# Side-chain replacements in a minibinder against adenylate kinase

The target was adenylate kinase from Halobacteria.

Target sequence: MSITIIAGVPGVGLSTLVRTARRQLTDEYQLINFGDVMLEQAAMDDLATSRAELGKLERRETLRLQRRASEYVADATQEMAVLLTTHLAVRTDAGYLPGLPDDVLRELAPDQFVLVEAQVGTIQTRREKSERTYGSTSDVTIEFEQDLNRTAGMQYASSVNVPIHLVENEDDVNEAATELIKMI

Starting binder sequence: MSFKESVEKLAKGVKKLLKNQNGPSIKELRKGLRIAKEIRKLFDEDDPHFELYLVTAYALRKLIKAKKAGTRVSKELVEKFEKLYKEVVELGN

Predicted complex (target, then binder):
């Protein structure tokens, strides 16, 4: 069954977009967030119970969790097509790390990537209105994170020889969902 | 009952258990874990309550371990649970 990787920075509206698109799709799709799988695995191993704690793990532990998460997703794909949401670069205490290291990417064997982007100001506004209470991120940081996600996405897509698409989630999630559906 | 509603109900119960760790039996704590397993089946994806769910289930496992050992769950875990509970249930729900 297929895997479509759908990625965007925090505040781009990814979860709402993908749920909206799934309701309109005629085939059955399983929604999986890669970070959720990693966090659940970490909690079972007594390593972390929050996304903030995931970011504090040593690189070796992070990679192990990423590998386990990729195995979980690959197994789930045998039952049903997967829409996998993730970040293509992950912020940690040690800096930004690849969201899909080489072994993880090969295990997933995705059929395509979709980048979800929005203007920096839109992302800032969404982050400020979020029930999550993180302090606002500077325009430079948001722009850098979208650039990093884009660069990583192209690198991953090239390495496994699959297409990468862009969807803008700027104004109306229903319009963005219509565009996303065309690619799935 | 939704994943969100179910998680909040279970977490409220565990909050009380963390305040009175001598009260519940191991049998009662294991029942809590069985409830957590059923709640997990309601989870779809990327829900703000997922972290609260994980910490709640983790706290139940630690309460069982502490009860067997005749000890208490660490102050650090209690503070972590209370902080997340406040953020998810009271402030940002």
């Amino acid at each position: 069954m297929s895997i479509t990787i759908i990625a965007g920075v925090p505040g781009v509206g990814l979860s709402t977009l993908v749920r909206t698109a799934r309701r309109q799709l005629t085939d059955e799709y399983q929604l999986i967030n890669f970070g959720d799988v990693m966090l659940e695995q970490a909690a079972m191993d007594d390593l972390a119970t929050s996304r903030a704690e995931l970011g504090k793990l040593e690189r070796r532990e992070t990679l192990r969790l990423q590998r386990r998460a990729s195995e979980y997703v690959a197994d789930a794909t045998q039952e049903m097509a997967v829409l996998l949401t993730t970040h293509l670069a992950v912020r940690t205490d040690a800096g930004y790390l690849p969201g899909l290291p080489d072994d993880v990417l090969r295990e997933l064997a995705p059929d395509q990537f979709v980048l979800v982007e929005a203007q920096v100001g839109t992302i800032q506004t969404r982050r400020e209105k979020s029930e999550r209470t993180y302090g606002s991120t500077s325009d430079v940081t948001i722009e850098f994170e979208q650039d990093l996600n884009r660069t990583a996405g192209m690198q991953y897509a090239s390495s496994v020889n699959v297409p990468i698409h862009l969807v803008e989630n700027e104004d109306d999630v229903n319009e963005a969902a219509t565009e996303l559906i065309k690619m799935i | 009952m939704s994943f969100k509603e179910s998680v909040e109900k279970l977490a409220k119960g565990v909050k009380k258990l963390l305040k009175n760790q001598n009260g519940p039996s191991i049998k009662e704590l294991r029942k809590g874990l069985r409830i957590a397993k059923e709640i997990r089946k309601l989870f779809d994806e990327d829900d703000p309550h997922f972290e609260l769910y994980l910490v709640t289930a983790y706290a139940l496992r630690k309460l069982i371990k502490a009860k067997k050992a005749g000890t208490r769950v660490s102050k650090e875990l209690v503070e972590k649970f209370e902080k997340l509970y406040k953020e998810v249930v009271e402030l940002g729900n």

Every structure and outcome described here was computed, and none rests on a binding measurement.

## Round 1: Glu45Asp + Lys80Ser

With Glu45Asp + Lys80Ser, predicted affinity decreased sharply from that of the starting design. The binder's loop residue Glu45 had hydrogen-bonded to target Ser15 and formed a salt bridge with target Arg19, while Lys80, in helix 4, had engaged target Thr49 and Glu53. The variant could not be placed reliably on the target. Both shorter side chains may have lacked reach, but their effects were not separated.

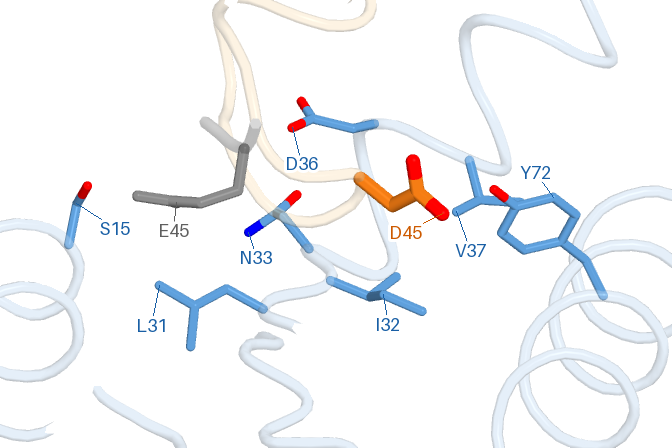
Glu45Asp, with the variant overlaid on the earlier pose, showing the old side chain in gray, the new one in orange and target residues including Ser15 and Leu31 in blue. The close-ups each come from a single predicted structure, whose polar contacts are dashed; the discussion ignores those that don't recur across predictions.

## Round 2: Glu51Asp

Glu51Asp underperformed the starting design in silico by a wide margin. From helix 3 of the binder, Glu51 had rested against target Leu39 and Ser50 and hydrogen-bonded to the backbone of target Arg51. Aspartate kept the charge with one methylene less, yet no dependable binding mode emerged, suggesting that length mattered here.

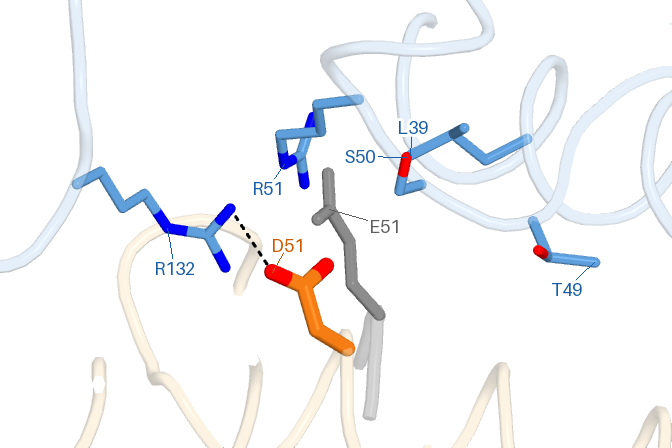
Glu51Asp beside target Leu39, Thr49, Ser50, Arg51 and Arg132.

## Round 3: Glu51Asp + Arg61Met

Glu51Asp + Arg61Met decreased predicted affinity relative to the start. Besides shortening Glu51, it removed the helix 3 arginine that had hydrogen-bonded to the backbone of target Ala43. The decrease was smaller than with Glu51Asp alone, but the modelled complex was too uncertain to show how methionine might have softened it.

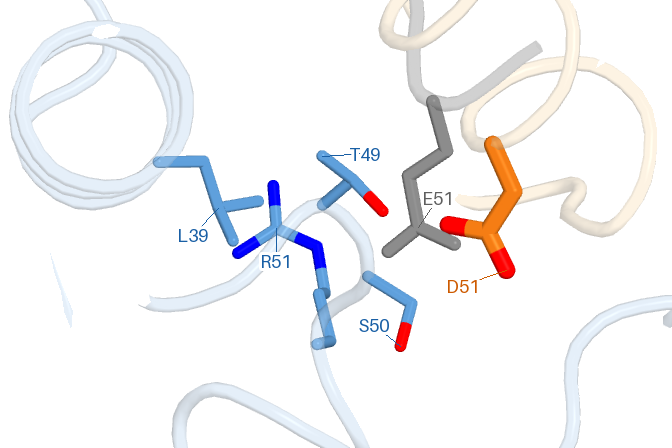
Glu51Asp with target Leu39, Thr49, Ser50 and Arg51.

## Round 4: Phe50Arg

The replacement Phe50Arg brought a large decrease in predicted affinity. The binder's phenylalanine, in helix 3, had lain against target Asp36 and Glu40. Although arginine might seem a natural partner for these acids, the variant found no convincing orientation. The site probably valued the ring's packing surface above a complementary charge.

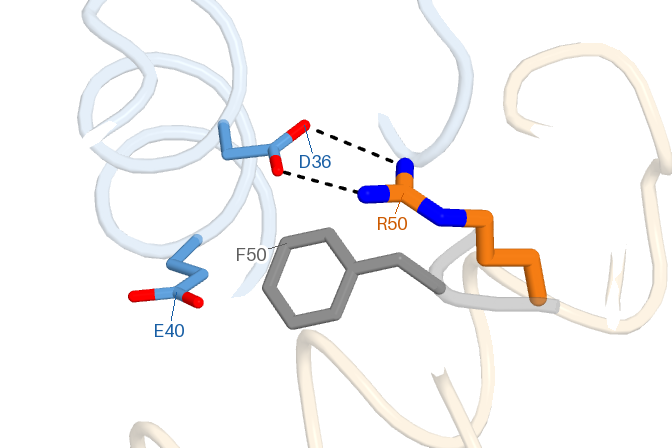
Phe50Arg next to target Asp36 and Glu40.

## Round 5: Asp44Ala + Leu54Met

In silico, Asp44Ala + Leu54Met greatly underperformed the start, which remained the best design so far. The binder's loop residue Asp44 had formed a salt bridge with target Arg22, and Leu54, in helix 3, had met target Leu39 and Glu40. The variant's placement was uncertain, and the cause could have been the lost charge, the longer and more flexible methionine, or both.

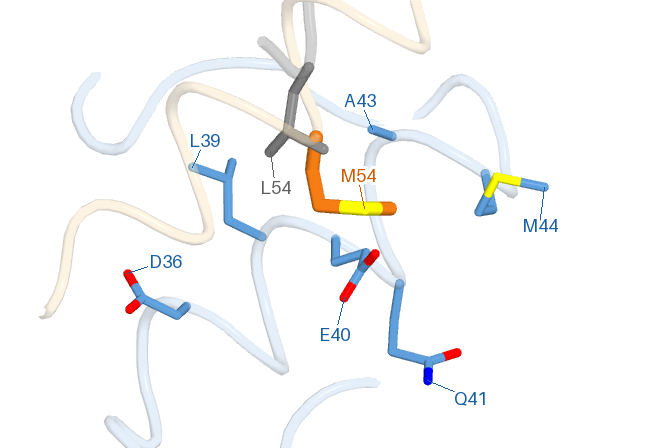
Leu54Met, superimposed on the earlier pose, near target Leu39, Glu40 and Ala43.

## Round 6: Leu54Val

Leu54Val outperformed the start in silico and became the best design so far. Valine still touched target Leu39, though not target Glu40 in this model, and binder Tyr58 gained contact with target Ala43. Hydrogen bonds from binder Asp46 to target Asp36 and from binder Glu51 to target Arg51, both involving backbone atoms, disappeared. The compact side chain may have let helix 3 settle more comfortably, outweighing those losses.

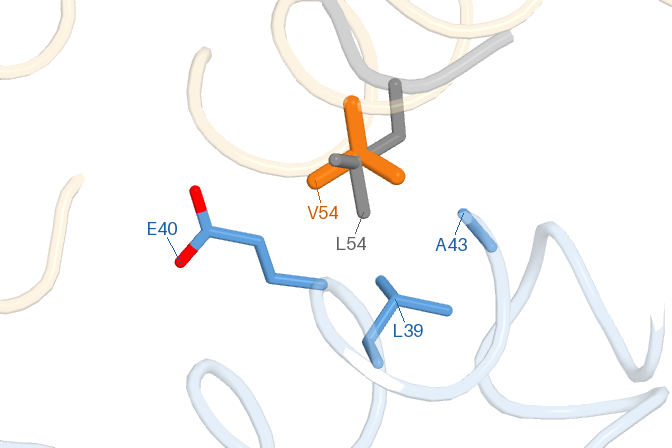
Leu54Val facing target Leu39, Glu40 and Ala43.

## Round 7: Asp44Val + Val55Leu

With Asp44Val + Val55Leu, predicted affinity increased, and both replacements were carried forward. Binder position 44 exchanged its salt bridge to target Arg22 for a glancing contact with target Leu31. In helix 3, Leu55 leaned on target Thr49, as valine had. Leucine may have filled that space better, but the contacts did not clearly explain the gain, and neither replacement was tried alone.

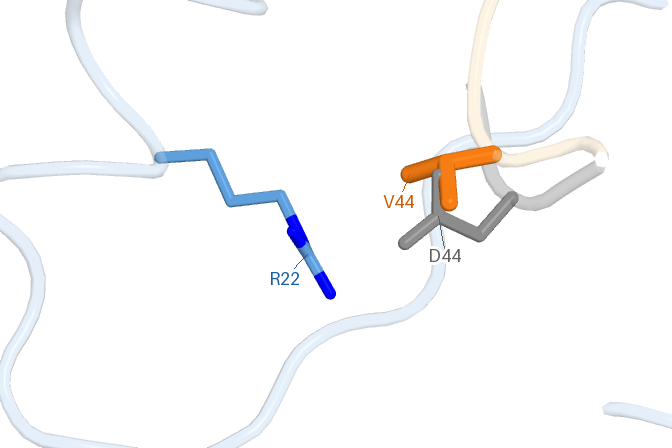
Asp44Val and target Arg22.

## Round 8: Arg40Val

Arg40Val markedly underperformed the best design so far in silico. Reaching from helix 2, the binder's arginine had both packed against target Glu40 and formed a salt bridge with it. Valine made no lasting contact with the target, and binder Phe50 also lost touch with that glutamate. The arginine thus appeared to support neighbouring packing as well as supplying a charge.

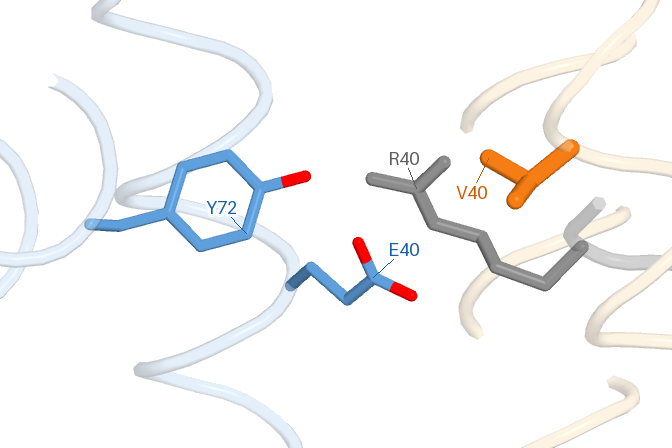
Arg40Val with target Glu40 and Tyr72.

## Round 9: Val44Gly + Lys86Glu

Val44Gly + Lys86Glu left predicted affinity essentially unchanged and was not retained. Glycine in the binder's loop grazed target Leu31 just as valine had, and position 86, in helix 4, had no persistent target partner with either charge. Unless opposing effects cancelled, neither side chain contributed much.

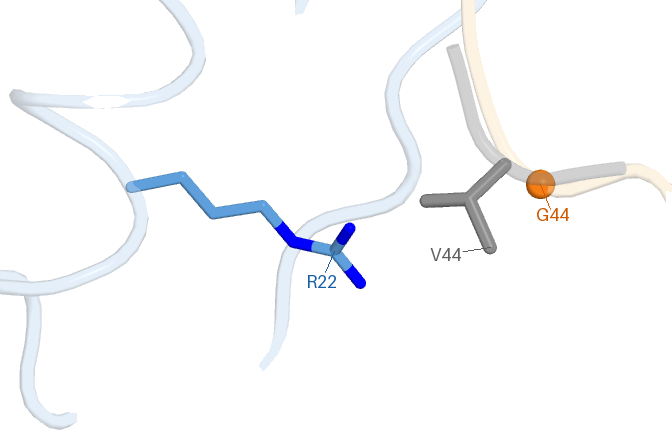
Val44Gly near target Arg22.

## Round 10: Arg61Ala

After Arg61Ala, predicted affinity decreased. In the best design so far, Arg61 had hydrogen-bonded to the backbone of target Ala43 and lain against target Met44, whereas alanine reached neither. A salt bridge appeared between binder Glu51 and target Arg51, but it apparently did not make up for the missing long side chain.

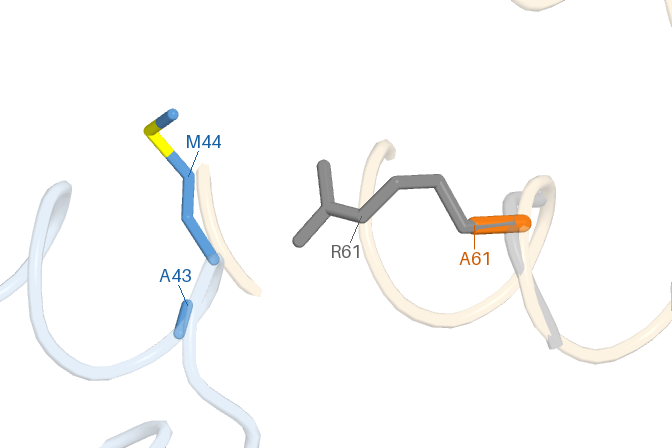
Arg61Ala opposite target Ala43 and Met44.

## Round 11: Arg40Asn + Tyr58Asn

The pair Arg40Asn + Tyr58Asn underperformed heavily in silico. It removed the binder's charged partner for target Glu40, along with the helix 3 tyrosine that had covered target Ala43, Asp46 and Thr49 and hydrogen-bonded to that aspartate. No trustworthy arrangement of the complex was obtained. Small, neutral asparagine was plausibly a poor substitute at both sites, though the share of each was unknown.

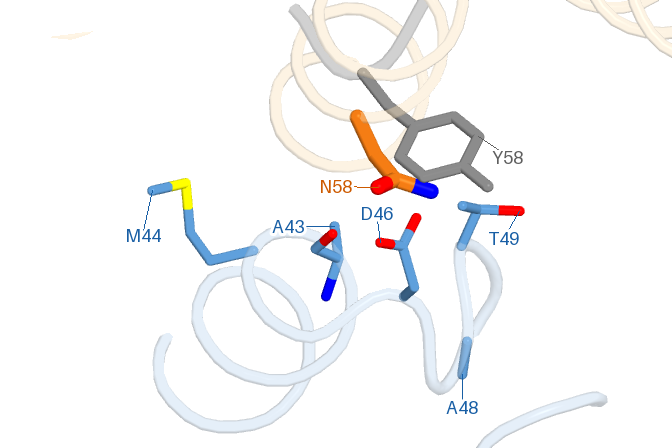
Tyr58Asn, overlaid on the earlier pose, among target Ala43, Met44, Asp46 and Thr49.

## Round 12: Arg40His

For Arg40His, predicted affinity decreased steeply. The binder's histidine still hydrogen-bonded to target Glu40, and binder Glu51 gained a salt bridge with target Arg51, but the packing and ion pair provided by Arg40 were gone. Histidine is shorter and usually neutral, so this result, like that for valine, pointed to a need for both reach and positive charge.

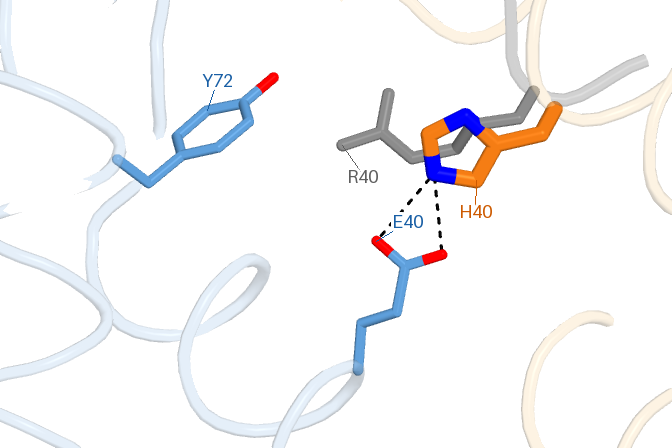
Arg40His alongside target Glu40 and Tyr72.

## Round 13: Phe43Glu + Asp47Glu

Phe43Glu + Asp47Glu far outperformed the best design so far in silico, and both replacements were kept. In the binder's loop, Phe43 had rested on target Asp36, whereas Glu43 formed salt bridges with target Arg19 and Arg22. Binder Glu45 gave up its own bridge to Arg19.

In helix 3, Asp47 had lacked a stable partner, but the longer Glu47 hydrogen-bonded to target Asn33 and both packed and paired with target Arg51. Better matching of binder acids to target arginines probably explained the gain, although it could not be assigned to either replacement alone.

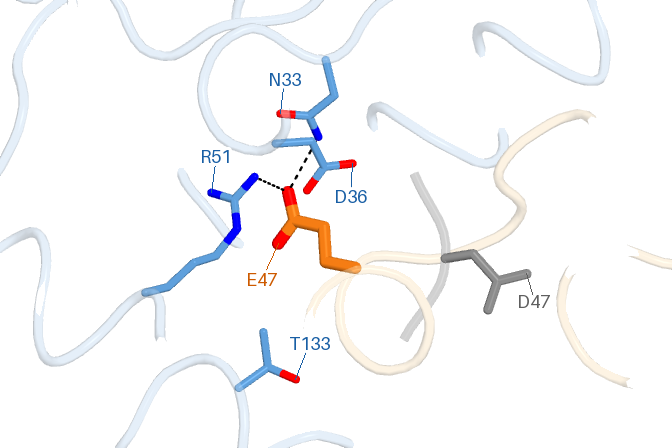
Asp47Glu among target Asn33, Asp36, Arg51 and Thr133.

## Round 14: Phe50Lys + Lys80Leu

Phe50Lys + Lys80Leu greatly decreased predicted affinity relative to the round 13 design. The binder lost the ring that had lain on target Asp36 and Glu40, as well as the amino group that had engaged target Thr49 and Glu53, and its position became uncertain. The result echoed Phe50Arg, but the change at position 80 could equally have been responsible.

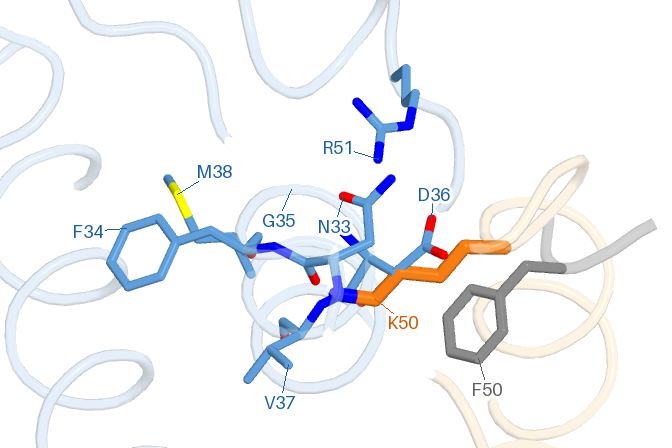
Phe50Lys, superimposed on the earlier pose, near target Asn33, Asp36 and Arg51.

## Round 15: Lys80Ala

Tried alone, Lys80Ala underperformed severely in silico. Alanine lost the hydrogen bond to target Thr49 and the salt bridge to target Glu53. Farther away, binder Glu43 and Glu45 lost interactions with target Arg19, and binder Glu47 lost its hydrogen bond to target Asn33. The lysine may therefore have helped orient the whole binder, consistent with the results for the pairs containing serine or leucine here.

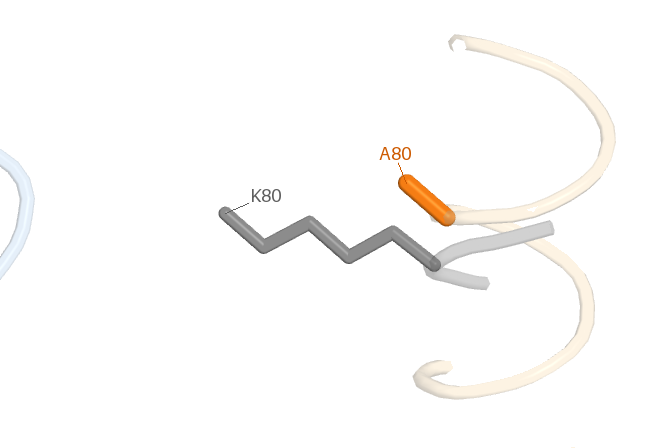
Lys80Ala, with the old binder laid onto the new pose and no target residue near enough to be drawn.

## Round 16: Tyr58Ile

Tyr58Ile produced a pronounced decrease in predicted affinity. The binder's isoleucine kept contact with target Ala43 but neither reached target Thr49 nor hydrogen-bonded to target Asp46. Other contacts shifted too: binder Phe50 replaced Glu51 against target Leu39, and binder Glu47 lost its bond to target Asn33. Hydrophobicity alone seemed unable to stand in for a broad ring tipped with a hydroxyl.

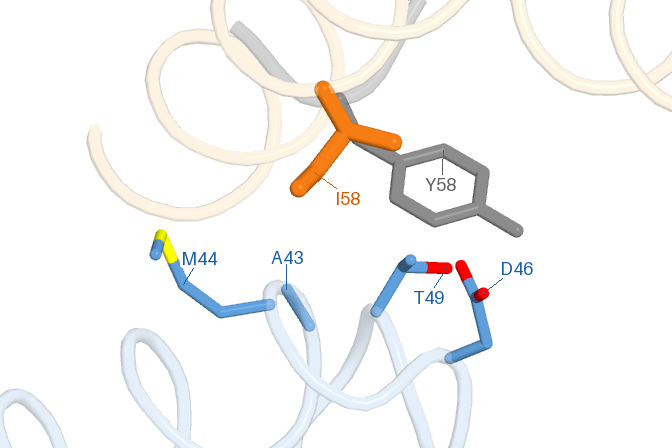
Tyr58Ile beside target Ala43, Met44, Asp46 and Thr49.

## Round 17: Glu47Gln + Pro48Asp

Glu47Gln + Pro48Asp roughly matched the best design so far in silico and was not carried forward. Binder Gln47 lay against target Arg51 and Thr133 but lacked the salt bridge to that arginine and the hydrogen bond to target Asn33. Next to it in helix 3, Pro48 had only brushed target Arg132, whereas Asp48 formed a salt bridge with it and hydrogen-bonded to target Thr133. Some packing on target Leu39 and Glu40 was also lost, and gains and losses may have balanced.

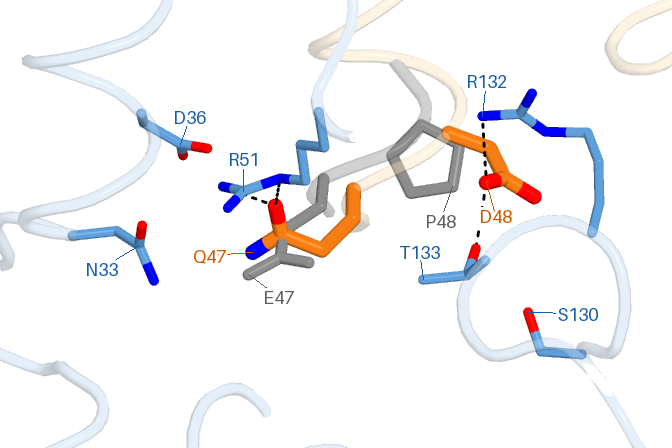
Glu47Gln + Pro48Asp with target Asn33, Arg51, Arg132 and Thr133.

## The final design

The best design overall came from round 13 and far outperformed the start in silico. It carried Phe43Glu + Asp44Val + Asp47Glu + Leu54Val + Val55Leu, and its interface was predicted with confidence.

Final binder sequence: MSFKESVEKLAKGVKKLLKNQNGPSIKELRKGLRIAKEIRKLEVEDEPHFELYVLTAYALRKLIKAKKAGTRVSKELVEKFEKLYKEVVELGN

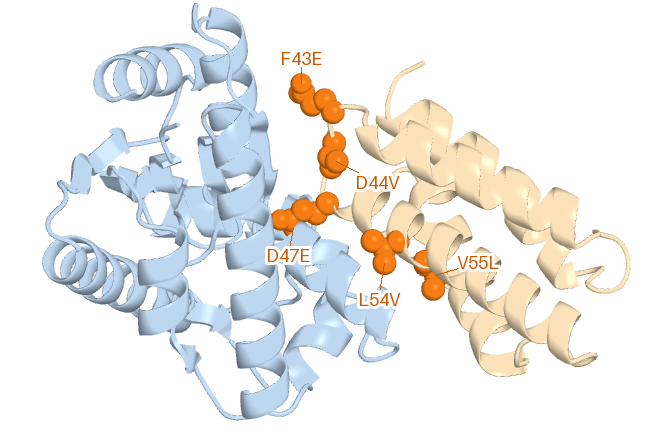
The whole final complex, with the target in pale blue, the binder in pale orange and the side chains that differ from the start as orange spheres.

## What the predictions favored for this target

The predictions favored a binder that laid helix 3 across the target from Asp36 to Ser50. That face worked best with an aromatic Phe50, a full-length Glu51, a compact Val54 and a Tyr58 able both to pack and to hydrogen-bond. Arginine was preferred to alanine at binder position 61, where it reached target Met44. Binder Leu55 was favored only as part of a pair.

Around this packing, the models preferred long side chains that complemented the target's charges. Binder Arg40 and Lys80, paired with target Glu40 and Glu53 respectively, had the clearest support from single replacements. Binder Lys62 paired with target Asp46 but was never varied. Glutamates at binder positions 43 and 47 jointly suited target Arg19, Arg22 and Arg51, although glutamine at 47 with aspartate at 48 did about as well. Binder positions 44 and 86 appeared tolerant.

The predictions argued against shortening the binder's Arg40, Glu51 or Lys80, exchanging Tyr58 for a smaller side chain, or replacing Phe50 with a positive residue merely because its target neighbours were acidic.